Antibody Fv design against a Mucilaginibacter VapC toxin

The target was a VapC family toxin from a type II toxin-antitoxin system of Mucilaginibacter. Its binding site was a set of helices and adjoining loops, rich in aspartates, with a small hydrophobic patch and some arginines.

Target sequence: MQFLIDTHVLIWYLDGSEKLPDRIRNIINDTDNDIIVSIVSLWEVVIKTSKHKRLSIDITFADVYNHIVDRDYLLLNVSLQHLNTLETLTLHHGDPFDRMLIAQALTEGLTIISADRQFDAYPANVSW

Starting Fv: VH: QVQLQQSGAELVKPGASVKLSCKASGYTFKHYRMNWVRQRPEQGLEWIGWINPSNGRTQYNEKFKGKATLTTDTSSSTAYMQLSRLTSEDSAVYFCARTPVLGSFDYWGQGTLVTVSA VL: DIVMTQSPATLSVTPGDRVSLSCRASQSVDDFLHWYQQKSHESPRLLIKYATRLLSGIPSRFSGSGSGSDFTLSINSVEPEDVGVYYCQNSFQQLYTFGAGTKLELK

Modelled complex:
Amino acid sequence: MQFLIDTHVLIWYLDGSEKLPDRIRNIINDTDNDIIVSIVSLWEVVIKTSKHKRLSIDITFADVYNHIVDRDYLLLNVSLQHLNTLETLTLHHGDPFDRMLIAQALTEGLTIISADRQFDAYPANVSW
Amino acid sequence: QVQLQQSGAELVKPGASVKLSCKASGYTFKHYRMNWVRQRPEQGLEWIGWINPSNGRTQYNEKFKGKATLTTDTSSSTAYMQLSRLTSEDSAVYFCARTPVLGSFDYWGQGTLVTVSA
Amino acid sequence: DIVMTQSPATLSVTPGDRVSLSCRASQSVDDFLHWYQQKSHESPRLLIKYATRLLSGIPSRFSGSGSGSDFTLSINSVEPEDVGVYYCQNSFQQLYTFGAGTKLELK
């Protein structure tokens, strides 16, 4: 099954955080699942560096990228089709990273793994 | 090609300290954690700790806290381990090895022999 | 701390034998389990990462299986160059521990 994981989930996974439920950790670890990471999640990691916005005090961009490569996760770039889908989304919240992930998931037919209840407002499939 | 070149053998007296080095080449040094591993004569592998060169953070095996201190110099792509208050039980080969986070030790140095003798 | 238990401690074999080496973790480590080969007077060499993924350049006679707390390294048909010590190592939560090793030797 194909899963698009959001940025916080990826960071919690790498950090060993208790915020990541065992059920979700098992989905990520299951080799029968295709784990997909958006280039937008990498962008979010790169730009969120202030102490109030940073996603982790320990996990760096290089850690994230090298883990993606080491596990053979699929890296999803942004396409014009993703942008077309994004243009049609009703604005339910202002987080541009989340809205792009939703657009990509809808375009590609992917299930999103995210703890964010705001994703439930969109027609995308969300697992938590 | 990834290479980890370790400093040469050390012969030291009990109670002394020694600083071992591991020079990395063939990859971006600050992108990978650097680990140190001890192997005493006729014994298995013991993980000592890691250092993240990008931020200086470390984690140690509890057994080695107070014994080992890990540092890096990113300008020279070199990792260091200082071993303090040496005893004969510290006589071993010491390896450096890199890893991606949560990953495996994919490249190893050649090892440095430390002999502690009165 | 997670304890990695390897068995047997020593395995004496004849070339062509099929062998299995066991590694057991004291708690689940998911698939964060890696296998190394160390030949005499050499640094360890990574054979298998994440329990089952054979590294490029490693002979296909090597394979890994298991998840959670019970793992196996298999050699389908042992060759003389496979003599050495085999270690398992967990990377769970960035706390790395090795098993004591299994020595593979020729009869």
């Amino acid at each position: 099954m194909q899963f698009l994981i959001d940025t916080h989930v990826l960071i919690w996974y790498l950090d060993g955080s208790e915020k990541l439920p065992d059920r979700i950790r098992n989905i990520i670890n299951d080799t029968d699942n295709d784990i997909i990471v958006s280039i937008v999640s990498l962008w979010e990691v790169v730009i969120k560096t202030s102490k109030h916005k940073r996603l982790s005090i320990d996990i760096t961009f290089a850690d994230v990228y090298n883990h993606i490569v080491d596990r053979d996760y699929l890296l999803l770039n942004v396409s014009l089709q993703h942008l077309n889908t994004l243009e049609t989304l009703t604005l339910h919240h202002g987080d541009p990273f989340d809205r792009m992930l939703i657009a990509q998931a809808l375009t590609e037919g992917l299930t999103i793994i995210s703890a964010d209840r705001q994703f439930d407002a969109y027609p995308a499939n969300v697992s938590w | 090609q990834v290479q980890l070149q370790q400093s040469g053998a050390e012969l030291v007296k009990p109670g002394a300290s020694v600083k071992l080095s591991c020079k990395a080449s063939g990859y971006t040094f600050k992108h990978y954690r650097m680990n140190w591993v001890r192997q005493r004569p006729e014994q298995g592998l013991e993980w000592i700790g890691w250092i993240n060169p990008s931020n200086g953070r470390t984690q140690y095996n509890e057994k080695f806290k107070g014994k080992a201190t890990l540092t890096t110099d990113t300008s020279s792509s070199t990792a260091y381990m200082q071993l303090s208050r040496l005893t004969s039980e510290d006589s071993a080969v010491y390896f450096c090895a890199r890893t991606p986070v949560l990953g495996s030790f994919d490249y190893w140095g050649q090892g440095t022999l430390v002999t502690v003798s009165a | 701390d997670i304890v990695m238990t390897q068995s047997p401690a020593t395995l004496s074999v004849t070339p062509g034998d099929r062998v299995s080496l066991s590694c057991r973790a004291s708690q689940s480590v998911d698939d964060f389990l890696h296998w190394y080969q160390q030949k005499s007077h050499e640094s360890p060499r990574l054979l298998i990462k994440y329990a089952t993924r054979l590294l490029s350049g490693i002979p296909s006679r090597f394979s890994g299986s298991g998840s959670g707390s019970d793992f196996t390294l298999s050699i389908n048909s042992v060759e003389p160059e496979d003599v050495g010590v085999y270690y398992c190592q967990n990377s769970f939560q960035q706390l790395y521990t090795f098993g004591a090793g299994t020595k593979l030797e020729l009869k």

Nothing was measured in the lab, and every structure and effect came from computational prediction. Binder residues are marked HC (heavy chain) or LC (light chain), and unmarked residues are the target's. Numbering is sequential along each chain and follows no antibody scheme. Each mutant was made from, and compared with, the parent sequence, meaning the best design at that point.

The first mutant combined HC R to Y at position 33 with HC V to N at position 101. The arginine had formed salt bridges with D58 and D63, while the valine lay against D63 and made a backbone hydrogen bond to H67. The pair was predicted to diminish binding sharply, and the complex could not be modelled reliably. Lost charge pairing or a polar group in a hydrophobic spot could each have been responsible.

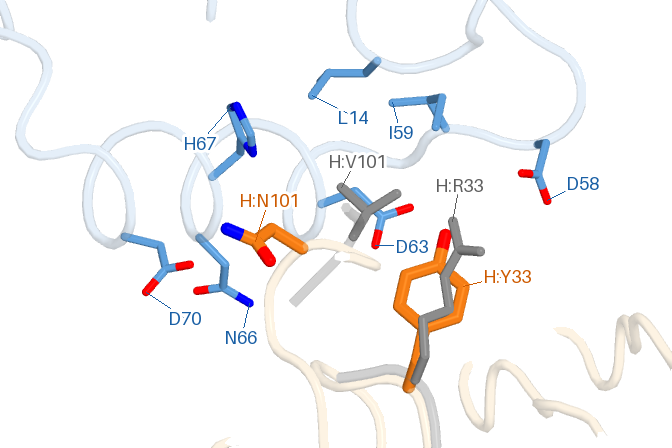
HC Y33 and HC N101 overlaid on the parent pose near D58, D63 and H67, with old side chains gray, new ones orange and target residues blue. These views use one predicted model apiece and draw its polar contacts as dashes; a bond that most other predictions lack is treated as absent in the text.

Next came HC V to L at position 101 and HC L to W at position 102, where the old side chains touched D63 and L14 respectively. Predicted binding was about the same, so the parent sequence stayed. HC L101 lacked the bond to H67, but HC W102 reached I59 as well as L14, and the LC gained contacts with R25, H67 and G16. Extra contacts alone evidently did not make a better design.

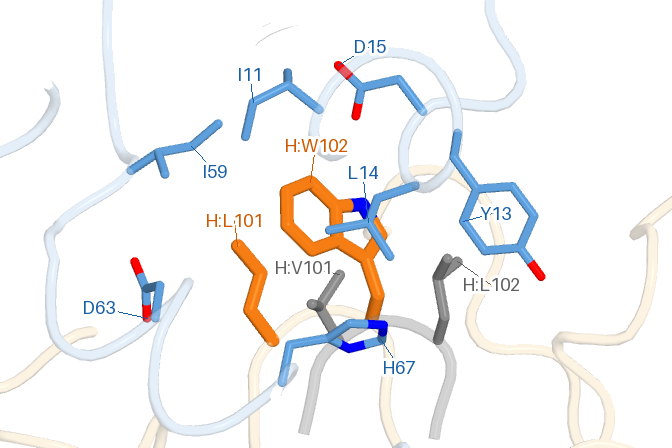
HC L101 and HC W102 with L14, I59, D63 and H67.

HC N to G at position 52 was paired with LC D to G at position 31. The asparagine had grazed D58, T60 and D63, and the aspartate had formed a salt bridge with R71. This mutant was expected to be a much weaker binder. No dependable pose emerged, perhaps because the R71 bridge was gone, though the two mutations were not separated.

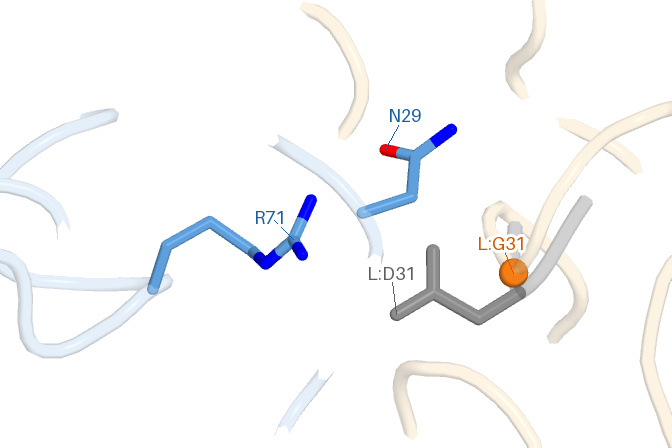
LC D to G at position 31, near N29 and R71.

Another mutant carried HC W to G at position 50 and HC S to I at position 54, replacing residues that only brushed D58 and T60 respectively. The modelled interface was essentially no better or worse, and neither mutation was kept. The glycine made no consistent contact and the isoleucine skimmed T60 and A62, suggesting that both side chains were peripheral.

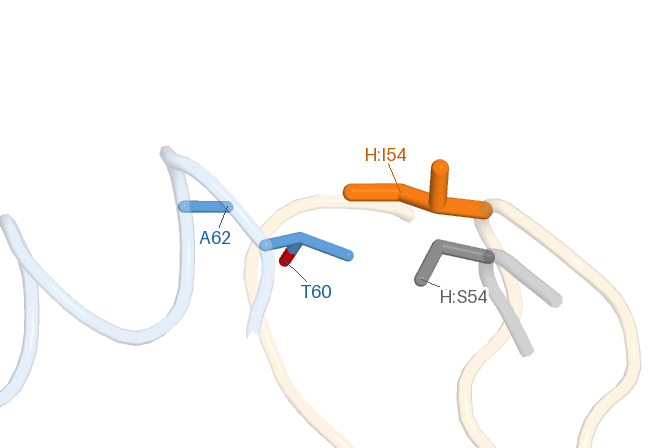
HC S to I at position 54, beside T60 and A62.

HC R to G at position 33 removed the side chain that paired with D58 and D63. On its own, this was predicted to destabilize the complex severely. The Fv could no longer be placed with confidence, which pointed to the arginine as an anchor on this acidic surface.

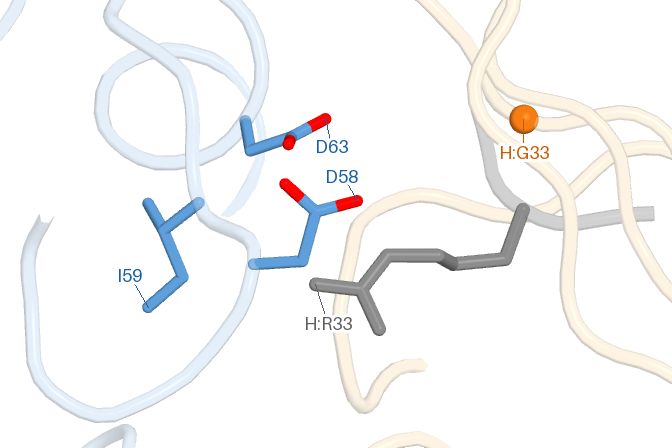
HC R to G at position 33, with D58, I59 and D63.

HC R to K at position 57 changed a CDR-H2 residue that rested on D58 and formed a salt bridge with it. Predicted binding hardly moved, and the arginine stayed. Lysine reproduced both interactions, so either positive side chain seemed to serve.

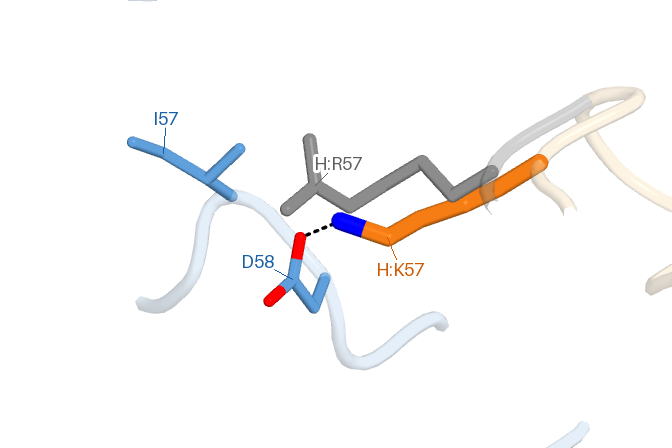
HC R to K at position 57, next to I57 and D58.

LC Y to F at position 50 took the hydroxyl off a residue that hydrogen-bonded to D70 and lay across D70 and R71. The complex was predicted to be about as stable as before, and the parent sequence was retained. Phenylalanine preserved the packing, implying that the hydrogen bond added little.

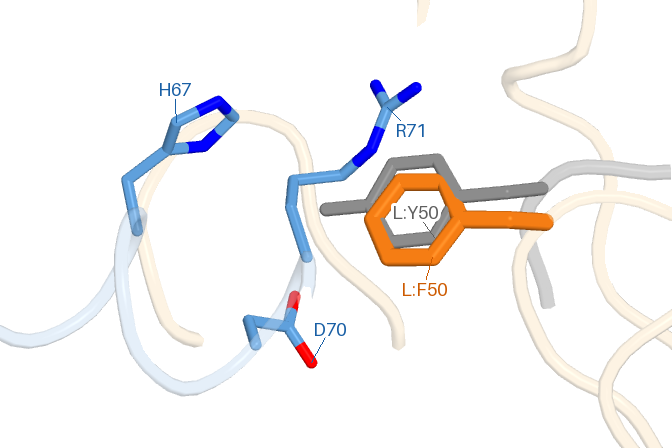
LC Y to F at position 50, with H67, D70 and R71.

HC R to F at position 33 was tried with LC R to K at position 53. The HC arginine had bridged D58 and D63, while the LC arginine paired with D72 and hydrogen-bonded to the R71 backbone. The modelled interface deteriorated badly, leaving no trustworthy pose. Losing the charge of HC R33 may have been enough, so the lysine's effect remained unknown.

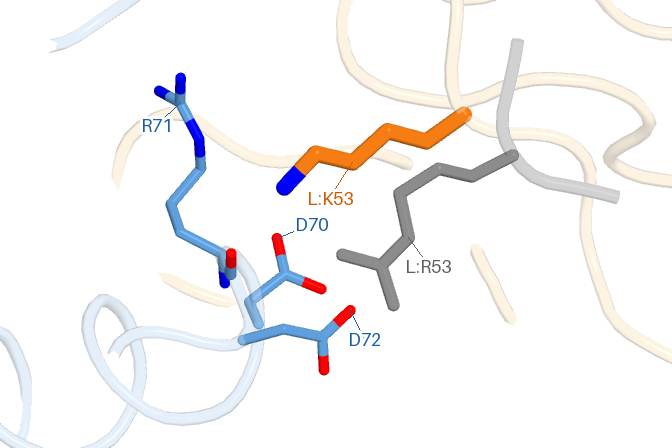
LC R to K at position 53, near D70, R71 and D72.

HC S to G at position 54 trimmed a serine in faint contact with T60. The mutation was predicted to strengthen binding and entered the parent sequence. Glycine itself had no lasting contact, but HC N52 now hydrogen-bonded to D63 and HC N55 settled against T60. Its backbone freedom, which serine and isoleucine lack, probably let CDR-H2 fit more closely.

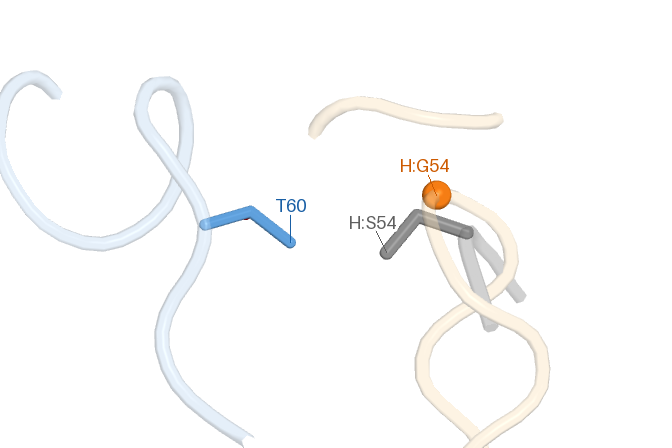
HC S to G at position 54, beside T60.

HC Y to H at position 32 exchanged the ring that leaned on N66. No real change in binding was predicted, and tyrosine was retained. Histidine made the same contact, so a smaller ring appeared adequate.

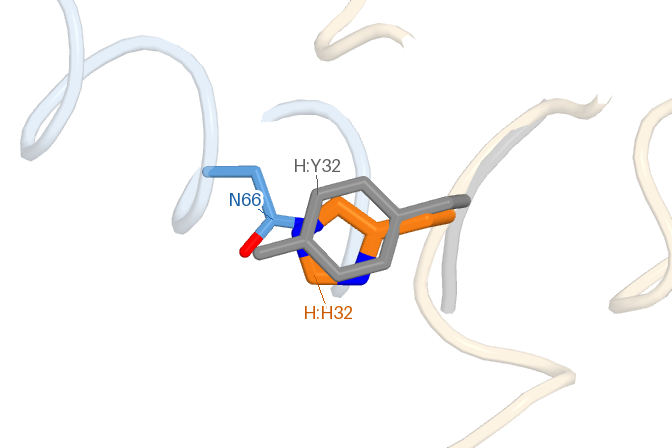
HC Y to H at position 32, against N66.

HC P to T at position 100 came with LC D to E at position 30. The proline had touched N66 and D70, and the aspartate had hydrogen-bonded to N29. Together they were predicted to boost binding, and both were carried forward. HC T100 touched N66 but not D70, and HC V101 and HC L102 lost contacts with H67. LC E30 kept the N29 bond and added a salt bridge to R25. Glutamate's longer reach was a plausible cause, but neither mutation was tested alone.

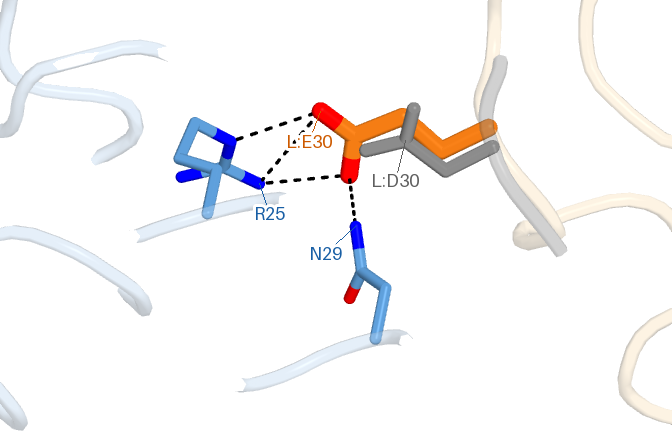
LC D to E at position 30, with R25 and N29.

The next mutant had HC Y to R at position 32 and LC R to Y at position 53. In the parent sequence, HC Y32 sat against N66, and LC R53 engaged D72 and the D70 backbone. Binding was predicted to weaken greatly, and no reliable contacts could be read. Tyrosine could not have kept the D72 salt bridge, though the new HC charge may also have been unwelcome.

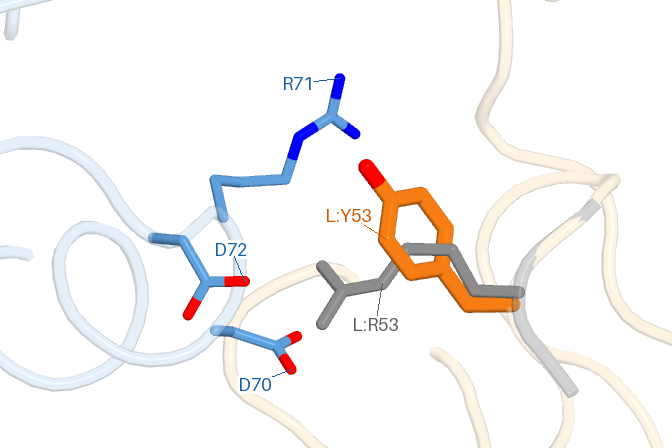
LC R to Y at position 53, overlaid on the parent pose near D70, R71 and D72.

HC R to W at position 33 replaced an arginine that by now formed a salt bridge with D63 and a hydrogen bond to the D58 backbone. The mutant was expected to be a weaker binder and was dropped. Tryptophan lay against D63 and hydrogen-bonded to it, while HC T100 gained a bond to D70 and LC Q94 one to the L14 backbone. These neutral interactions apparently made up only in part for the arginine.

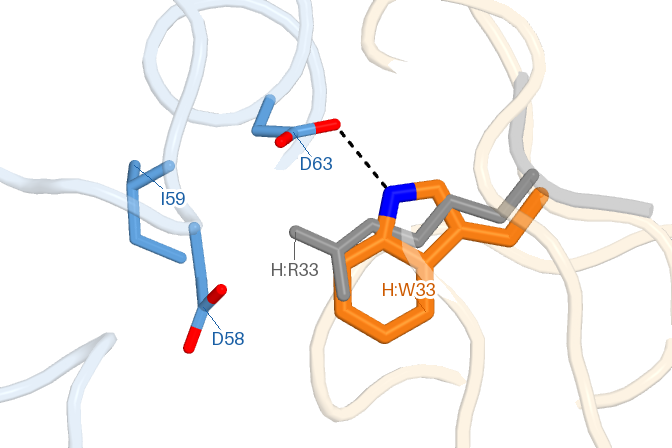
HC R to W at position 33, with D58, I59 and D63.

HC R to M at position 57 was combined with HC V to N at position 101. The arginine had touched I57 and paired with D58, and the valine had rested on D63. The combination was predicted to destabilize the complex greatly, with no credible pose. Asparagine was a suspect for the second time, but the lost positive charge offered another explanation.

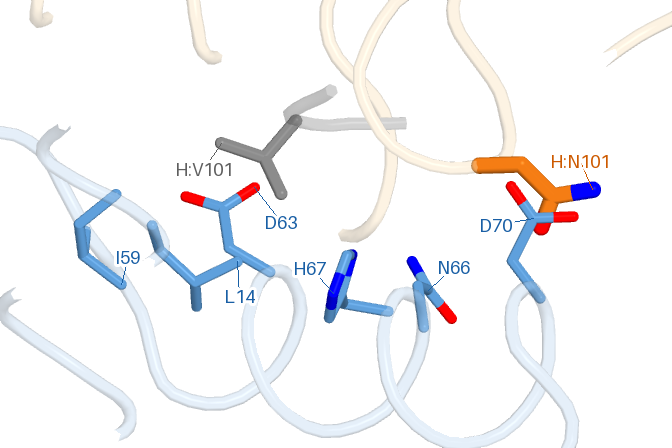
HC V to N at position 101, overlaid on the parent pose among L14, I59 and D63.

HC L to W at position 102 and LC D to E at position 31 enlarged the partners of L14 and R71 respectively. The modelled interface deteriorated steeply, and the Fv's placement became uncertain. Since this tryptophan had been tolerated earlier, the R71 bridge may have needed aspartate's shorter length. The surrounding sequence had changed, however, so tryptophan could not be cleared.

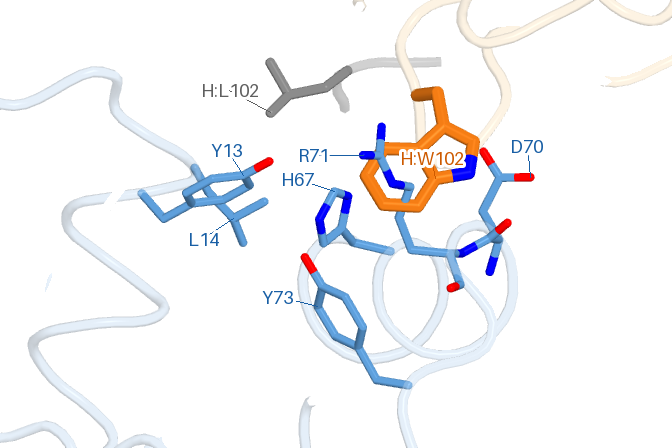
HC L to W at position 102, overlaid on the parent pose near Y13, L14 and H67.

HC V to I at position 101 was joined by LC Q to R at position 93. The valine had contacted D63, and the glutamine had hydrogen-bonded to the G16 backbone. The pair was predicted to stabilize the complex, and both mutations were kept. HC I101 reached L14 and I59 as well as D63, and LC R93 lay against G16. HC T100 gained packing and a hydrogen bond with D70, while LC K49 lost its salt bridge there. Isoleucine may have filled the hydrophobic patch better than valine or leucine, although the credit could not be divided between the mutations.

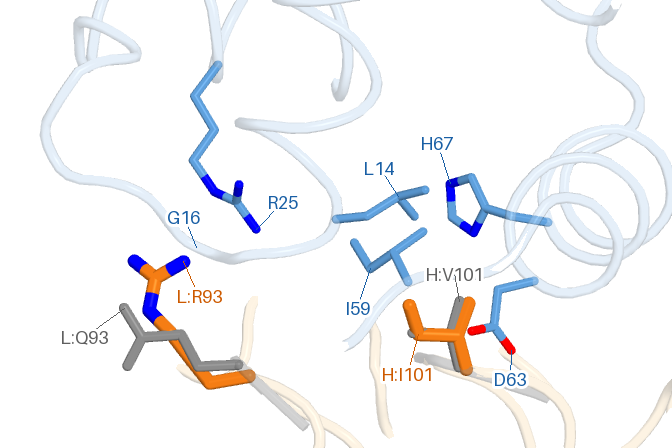
HC I101 and LC R93 with L14, G16, I59 and D63.

That mutant was the best design overall, carrying HC G54, HC T100, HC I101, LC E30 and LC R93. It was expected to be a much stronger binder than the starting Fv, though confidence in its modelled interface was only moderate.

Final Fv: VH: QVQLQQSGAELVKPGASVKLSCKASGYTFKHYRMNWVRQRPEQGLEWIGWINPGNGRTQYNEKFKGKATLTTDTSSSTAYMQLSRLTSEDSAVYFCARTTILGSFDYWGQGTLVTVSA VL: DIVMTQSPATLSVTPGDRVSLSCRASQSVEDFLHWYQQKSHESPRLLIKYATRLLSGIPSRFSGSGSGSDFTLSINSVEPEDVGVYYCQNSFRQLYTFGAGTKLELK

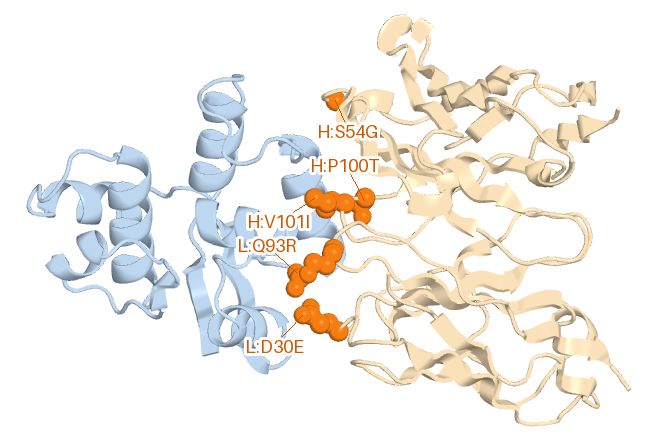
The whole complex, with the target pale blue, the binder pale orange and side chains that differ from the start as orange spheres.

For this target, the predictions favored matched charges around a small hydrophobic contact. The clearest need was HC R33 facing D58 and D63, where glycine and tryptophan each fell short. They also supported a positive residue at HC position 57 near D58 and, on evidence from paired mutations only, LC R53 at D72, LC D31 at R71 and LC E30 at R25 and N29. The L14 and I59 patch suited hydrophobic side chains such as HC I101 and HC L102. Rings served at HC position 32 against N66 and LC position 50 against D70 and R71, with HC T100 touching both N66 and D70. Glycine was preferred at HC position 54, apparently for loop fit. The predictions argued against replacing HC R33 and, less conclusively, against asparagine at HC position 101 or disturbing LC D31 and LC R53, even with residues of the same charge.